User: How does a small helical binder cover a site where greasy leucines and valines lie among charged side chains? The target is protein GrpE from the Microgenomates group.

Target sequence: MRSNTKTDDEPEEKVNDEVKEVGEEYKEKYFRALADYQNLEKQTQSWKEEFVQYANLGLVEKLLEVLDDLEKAQEHIKDEGLQLVINKLKNTLRDESVGEVELEGKEYDPKEAEAVSTEAGEEDNIVTRVLQKGYSMKDKIIRPGKVIVSIKS

Starting 64-residue minibinder: LIEYFIFLYQLLEELLEVAKRIQKKNNKDEGKKNPPGEKLEKAIIQLEKLMKQLEKFFKEFSRV

Backbone model:
């Protein structure tokens, strides 16, 4: 049997009530969907603002840890496919103004790196090895590197 | 911004896929854990956590 019984029993008012009721259900679903979209858009905008300032820092910090672990594993694995995807991640971070701090061969700067030990060299205070990469975001150090610094022997 | 998160998710998915393939190969060839395998496993775990965080973010969008 079809679901048309709702029109047979009552006069025009029942038919109007049923059409209005269906229209109200459609309106409720529409407005709920619209409200969900608008709320999500507002949340996305708020997330973007926090992403630009400090919320993004937590995500980037975790990505940098993953990057460190992958690069260390890659030193022994030496898989070309893994290296390609690692490079894509680095490029994506660079597009978000996250970049490596140039440390090797430069004069040690305690703002950019932590010197964890020293070794003999031709000049004092030169970064001879980078044990952990430093990273900046929008020209601000978000993670200092860990380096070995020279001492003139 | 949403395009950045979608691109990042796709990149992490590719990275996870490659990492898991290498992990499977490494385990079969050696039959034991070693320092490169431990770093790879740690990275896979962290990647999975990050991808779940992004999936949760996208799930909220899908309710629109």

Reply: It has to bury the hydrophobic surface while leaving nearby charges a partner or access to water. In the starting model, the binder's first helix lays leucines against target Leu59, Leu63, Val85 and Leu89, while its second runs past target Val66, Asp69 and His76. All structures here, and all verdicts on binding, are computed rather than measured.

User: What does L12R/K42V do to affinity?

Reply: It reduces predicted affinity, so the starting design remains the reference. Binder Leu12 rests against target Leu63, whereas Arg12 finds no lasting partner. Val42 gives up the lysine's salt bridge to target Asp69, and the binder shifts. Either mutation could be responsible.

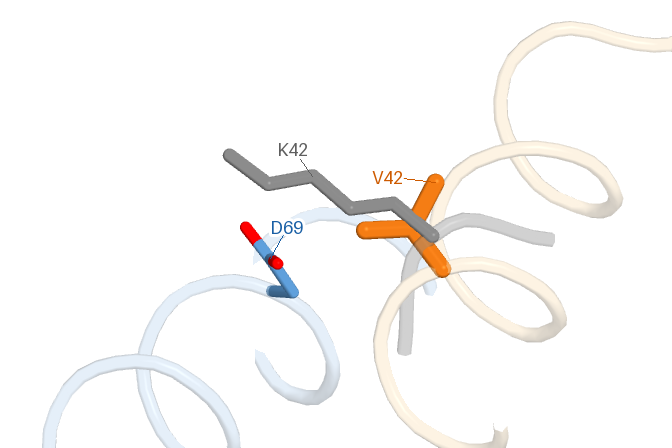
K42V beside target Asp69, with the old side chain gray, the new one orange and the target blue. Here and below, any dashes link polar atoms that lie close in one sampled model; the description keeps to bonds found in a majority of the models.

User: Would L15M make a stronger or weaker binder?

Reply: Stronger, by prediction, and it becomes the reference. In the first helix, Leu15 contacts target Leu70 and Val85; Met15 keeps Val85 and trades Leu70 for Leu89. Its longer, flexible side chain probably fits this hydrophobic patch better.

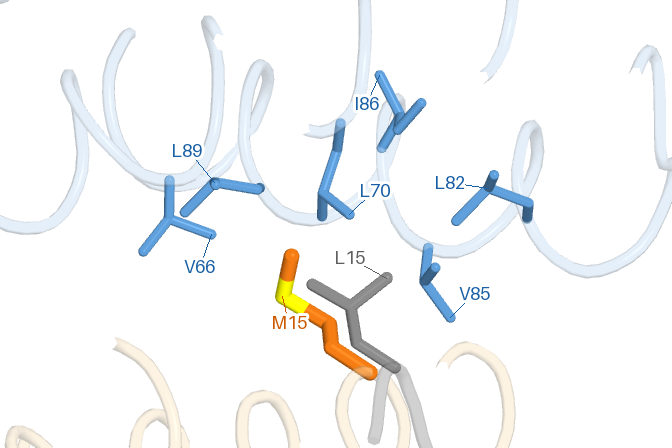
L15M among target Leu70, Val85, Leu89 and their neighbours.

User: Does I22D/L40M/L47F/L50I undermine what the reference does well?

Reply: Yes, it is predicted to be far worse, with no reliable bound arrangement. Asp22 puts a negative charge where isoleucine meets target Ile77, Asp79 and Leu82, and Phe47 adds bulk where leucine meets target Val66. Both are plausible causes, but neither is isolated.

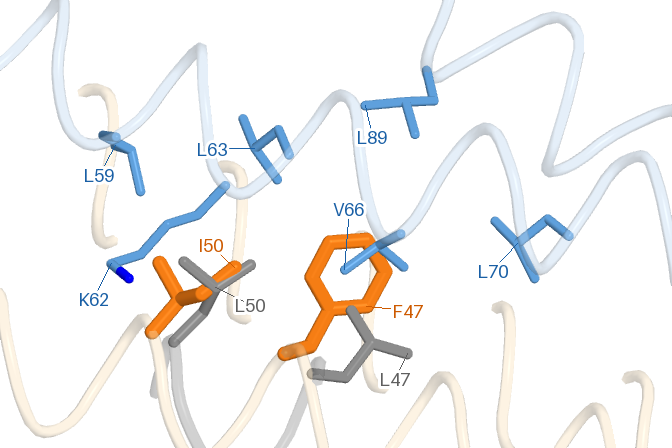
L50I and L47F near target Leu59, Lys62, Leu63 and Val66.

User: Does F5Y/I22L/D29K/K39A reduce affinity?

Reply: No, it raises predicted affinity, and all four mutations carry forward. Tyr5 trades packing on target Val52 and Leu59 for a light touch on Asn56. Leu22 keeps the isoleucine's partners, and position 29 stays off the interface. Ala39 loses a salt bridge but still meets target Asp69, Lys72 and Ala73. Binder Pro36 and Leu40 gain packing nearby, so the smaller residue may let the second helix settle closer.

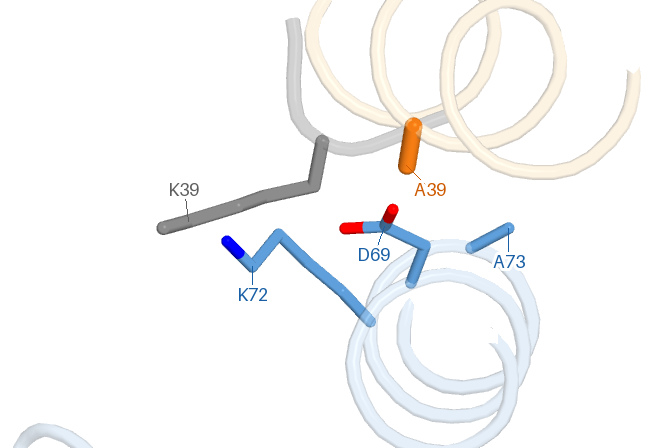
K39A beside target Asp69, Lys72 and Ala73.

User: How should L50I alone rank against the reference?

Reply: Level in predicted binding, so Leu50 stays. Both isomers lie against target Lys62 and Leu63, suggesting that this mutation alone does not explain the earlier large loss.

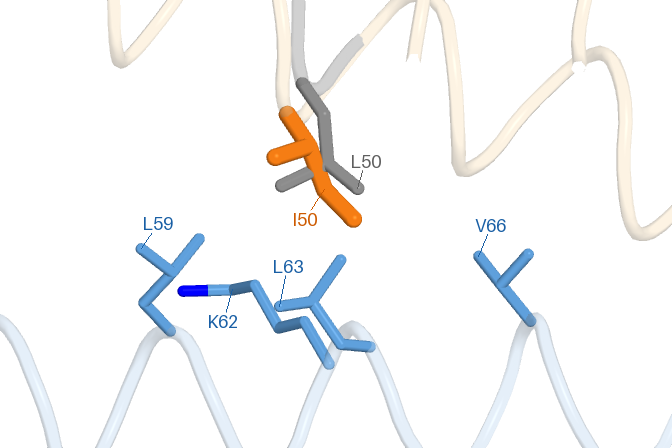
L50I near target Leu59, Lys62, Leu63 and Val66.

User: Is F57Y expected to keep, gain or lose binding?

Reply: It is expected to keep it, and is not adopted. Phe57, late in the second helix, has no stable contact in this reference, and tyrosine only grazes target Phe51.

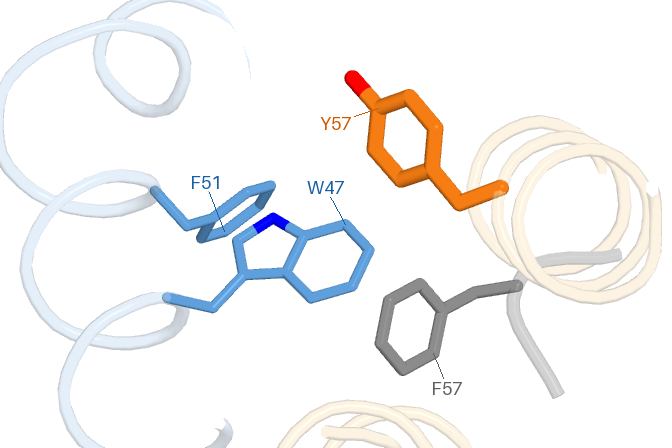
F57Y near target Trp47 and Phe51.

User: What does F7Y do to affinity?

Reply: It leaves predicted affinity alone, so Phe7 stays. The ring skims target Thr92, and tyrosine adds only a brush with target Lys88, as suits a peripheral position.

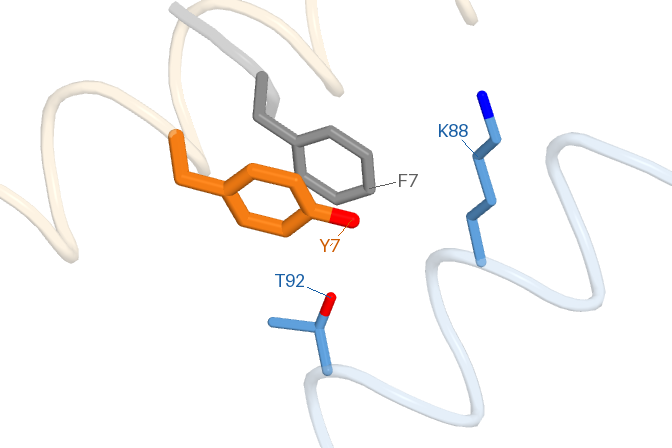
F7Y beside target Lys88 and Thr92.

User: Would P35T/P36D bind more strongly or more weakly?

Reply: More weakly, the prediction says. At the start of the second helix, Pro36 nestles against target Ala73, His76 and Ile77. Asp36 hydrogen-bonds to His76 but loses Ala73, while Thr35 loses a faint His76 contact. A charge may be costly on this partly hydrophobic surface, and removing two prolines could also alter the backbone.

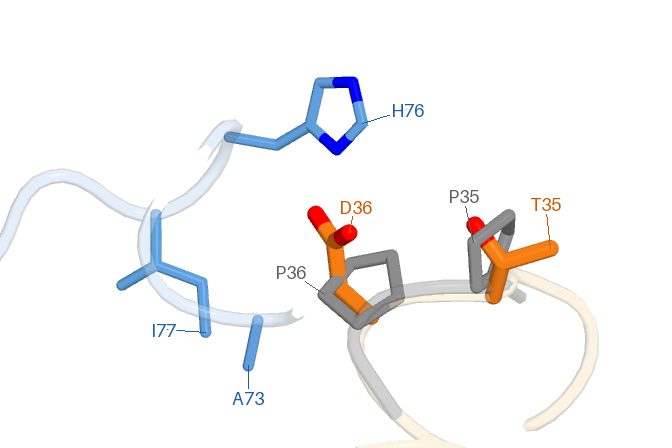
P36D and P35T near target Ala73, His76 and Ile77.

User: Does F61H undermine the reference?

Reply: No, its modelled binding keeps pace, and the reference stands. Neither side chain at this position near the binder's end holds a target contact.

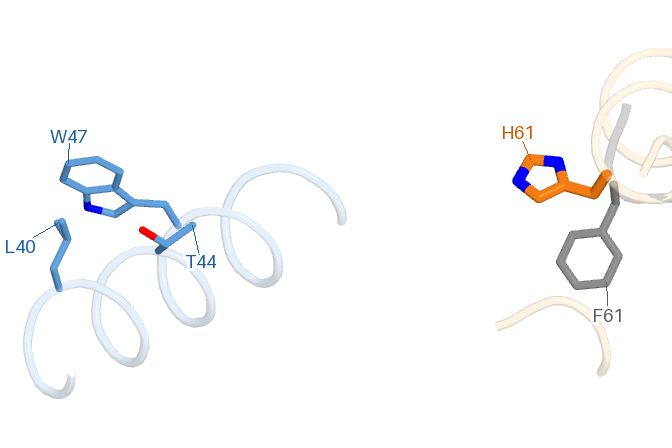
F61H with target Leu40, Thr44 and Trp47.

User: Does M15R/F57I reduce affinity?

Reply: Yes, predicted affinity falls sharply, and no dependable complex emerges. Met15 sits against target Val85 and Leu89, which offer nothing to offset arginine's charge. That is the likelier cause, since Phe57 has no firm contact in the reference, though the two mutations are not separated.

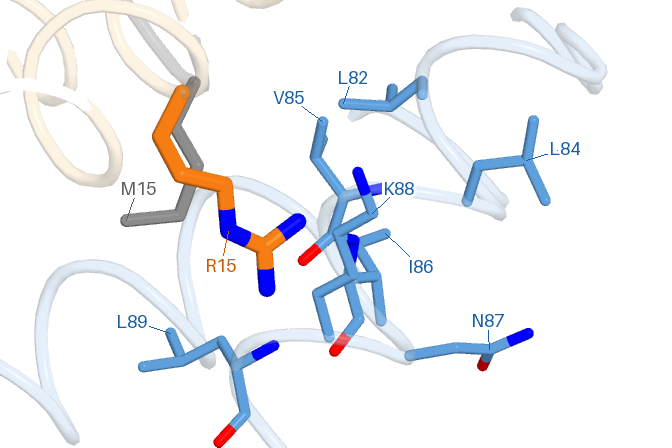
M15R laid onto the reference's pose, near target Leu82, Val85, Lys88 and Leu89.

User: Where does L1Q/K49E rank?

Reply: Above the reference in predicted binding, so it takes over. Gln1, at the binder's tip, only brushes target Val52, and position 49 has no persistent contact before or after. The contacts do not explain this gain.

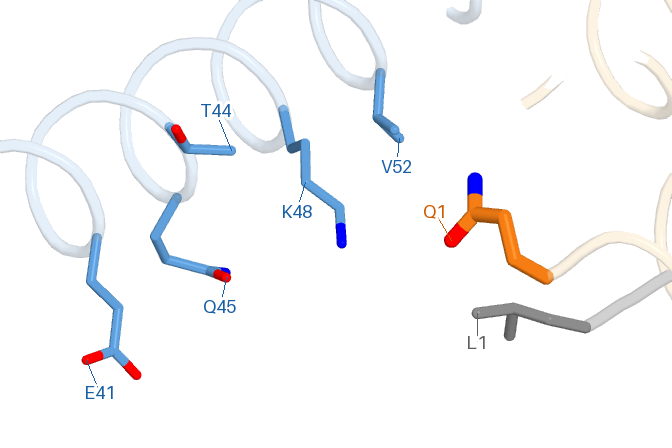
L1Q with target Gln45, Lys48, Val52 and their neighbours.

User: Should P35V/K42G keep, gain or lose binding?

Reply: It is predicted to keep it, leaving the reference unchanged. Val35 gains packing on target Lys72 and His76, while Gly42 surrenders most of the contact with target Asp69. The effects may cancel, or both may be small.

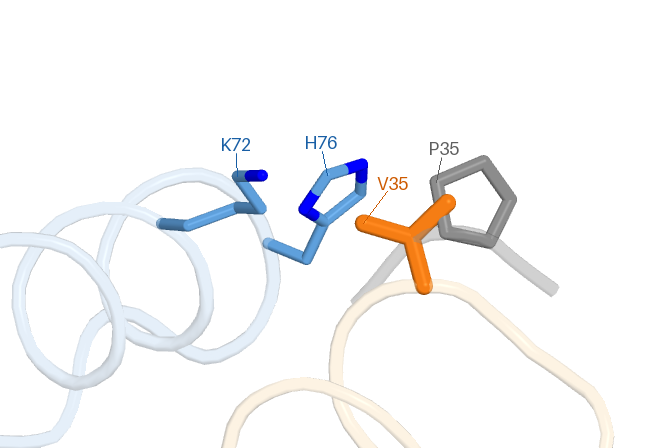
P35V beside target Lys72 and His76.

User: What does Y4L/P36H/Q46N/F57L do to affinity?

Reply: It lowers computed affinity. Leu4 loses target Thr92, His36 loses target Ile77, and Leu57 loses the contact with target Phe51 that Phe57 makes in this reference. The shorter Asn46 hydrogen-bonds to target Asp69 but gives up Glu65 and Val66. Thinner packing across several positions may account for the loss.

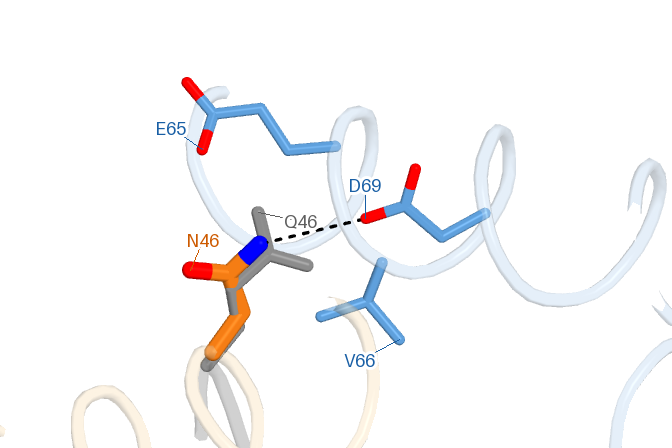
Q46N near target Glu65, Val66 and Asp69.

User: Is A39I/K42R/A43G/Q53E a stronger or weaker binder?

Reply: Weaker, as modelled. Arg42 and Glu53 form salt bridges with target Asp69 and Lys62 respectively, and Ile39 keeps the alanine's partners. However, Arg42 also approaches the positive target Lys72, and Gly43 loses target Leu70. Repulsion, lost packing and glycine's tendency to loosen helices may outweigh the new ion pairs.

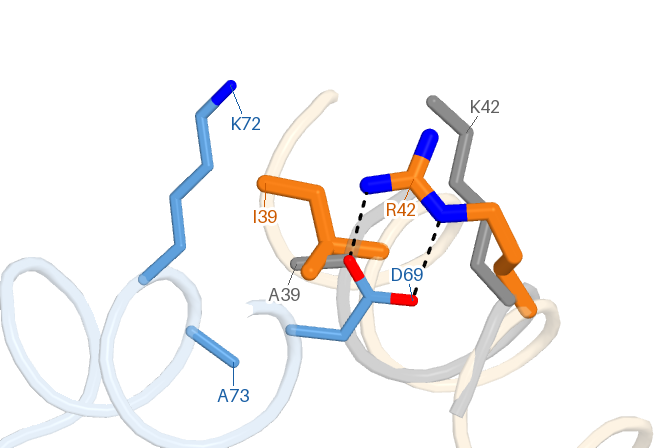
A39I and K42R near target Asp69, Lys72 and Ala73.

User: Does Y5F/L11F/P36A/A39K undermine the reference?

Reply: Yes, predicted binding weakens. Phe5 cannot make the hydrogen bond to target Asn56 that Tyr5 now forms. Phe11 adds target Leu89, Ala36 keeps the proline's partners, and Lys39 regains its salt bridge to target Asp69, while binder Leu22 loses target Ile77. This mutant reverses two mutations from an earlier gain, which hints that Tyr5 or Ala39 matters without showing which.

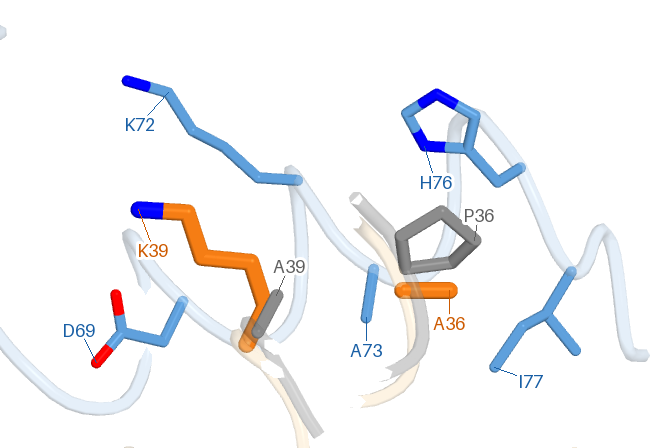
A39K and P36A near target Asp69, Lys72, Ala73, His76 and Ile77.

User: Is F7R/E49D likely to keep, gain or lose binding?

Reply: It is expected to keep it, so the reference stays. Arg7 loses a marginal contact with target Thr92, and Asp49 forms a salt bridge with target Lys62. Exposed ion pairs often add little, because water already satisfies both charges.

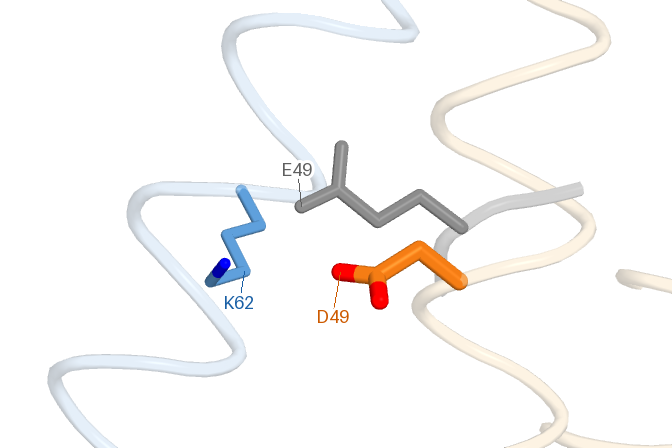
E49D beside target Lys62.

User: Which design comes out best overall?

Reply: The one carrying L1Q/F5Y/L15M/I22L/D29K/K39A/K49E. It is predicted to bind far better than the start, with a confidently modelled interface.

Its sequence: QIEYYIFLYQLLEEMLEVAKRLQKKNNKKEGKKNPPGEALEKAIIQLEELMKQLEKFFKEFSRV

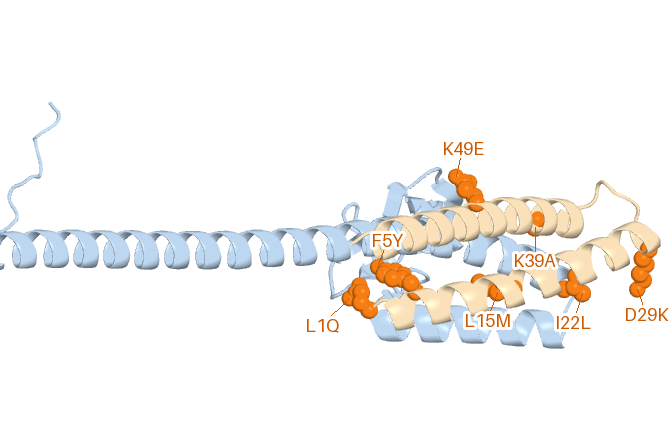
The final complex, with the target pale blue, the binder pale orange and side chains that differ from the start as orange spheres.

User: What does this target want from a binder?

Reply: The predictions favor a continuous hydrophobic face. Binder Leu8, Leu47 and Leu50 cover the patch formed by target Leu59, Leu63 and Val66, while binder Val18, Leu22 and Leu40 cover the one around target Ile77 and Leu82. A flexible methionine at binder position 15, against target Val85 and Leu89, is the only gain traced to a single mutation.

Less certainly, because the evidence comes from combined mutations, they favor compact Pro36, Ala39 and Ala43 along the target stretch from Asp69 to Ile77, with Tyr5 and Gln46 hydrogen-bonding to target Asn56 and Glu65. Binder positions 7 and 61 appear tolerant.

They argue against charges at binder positions 12, 15, 22 and 36, and against giving up packing for extra salt bridges.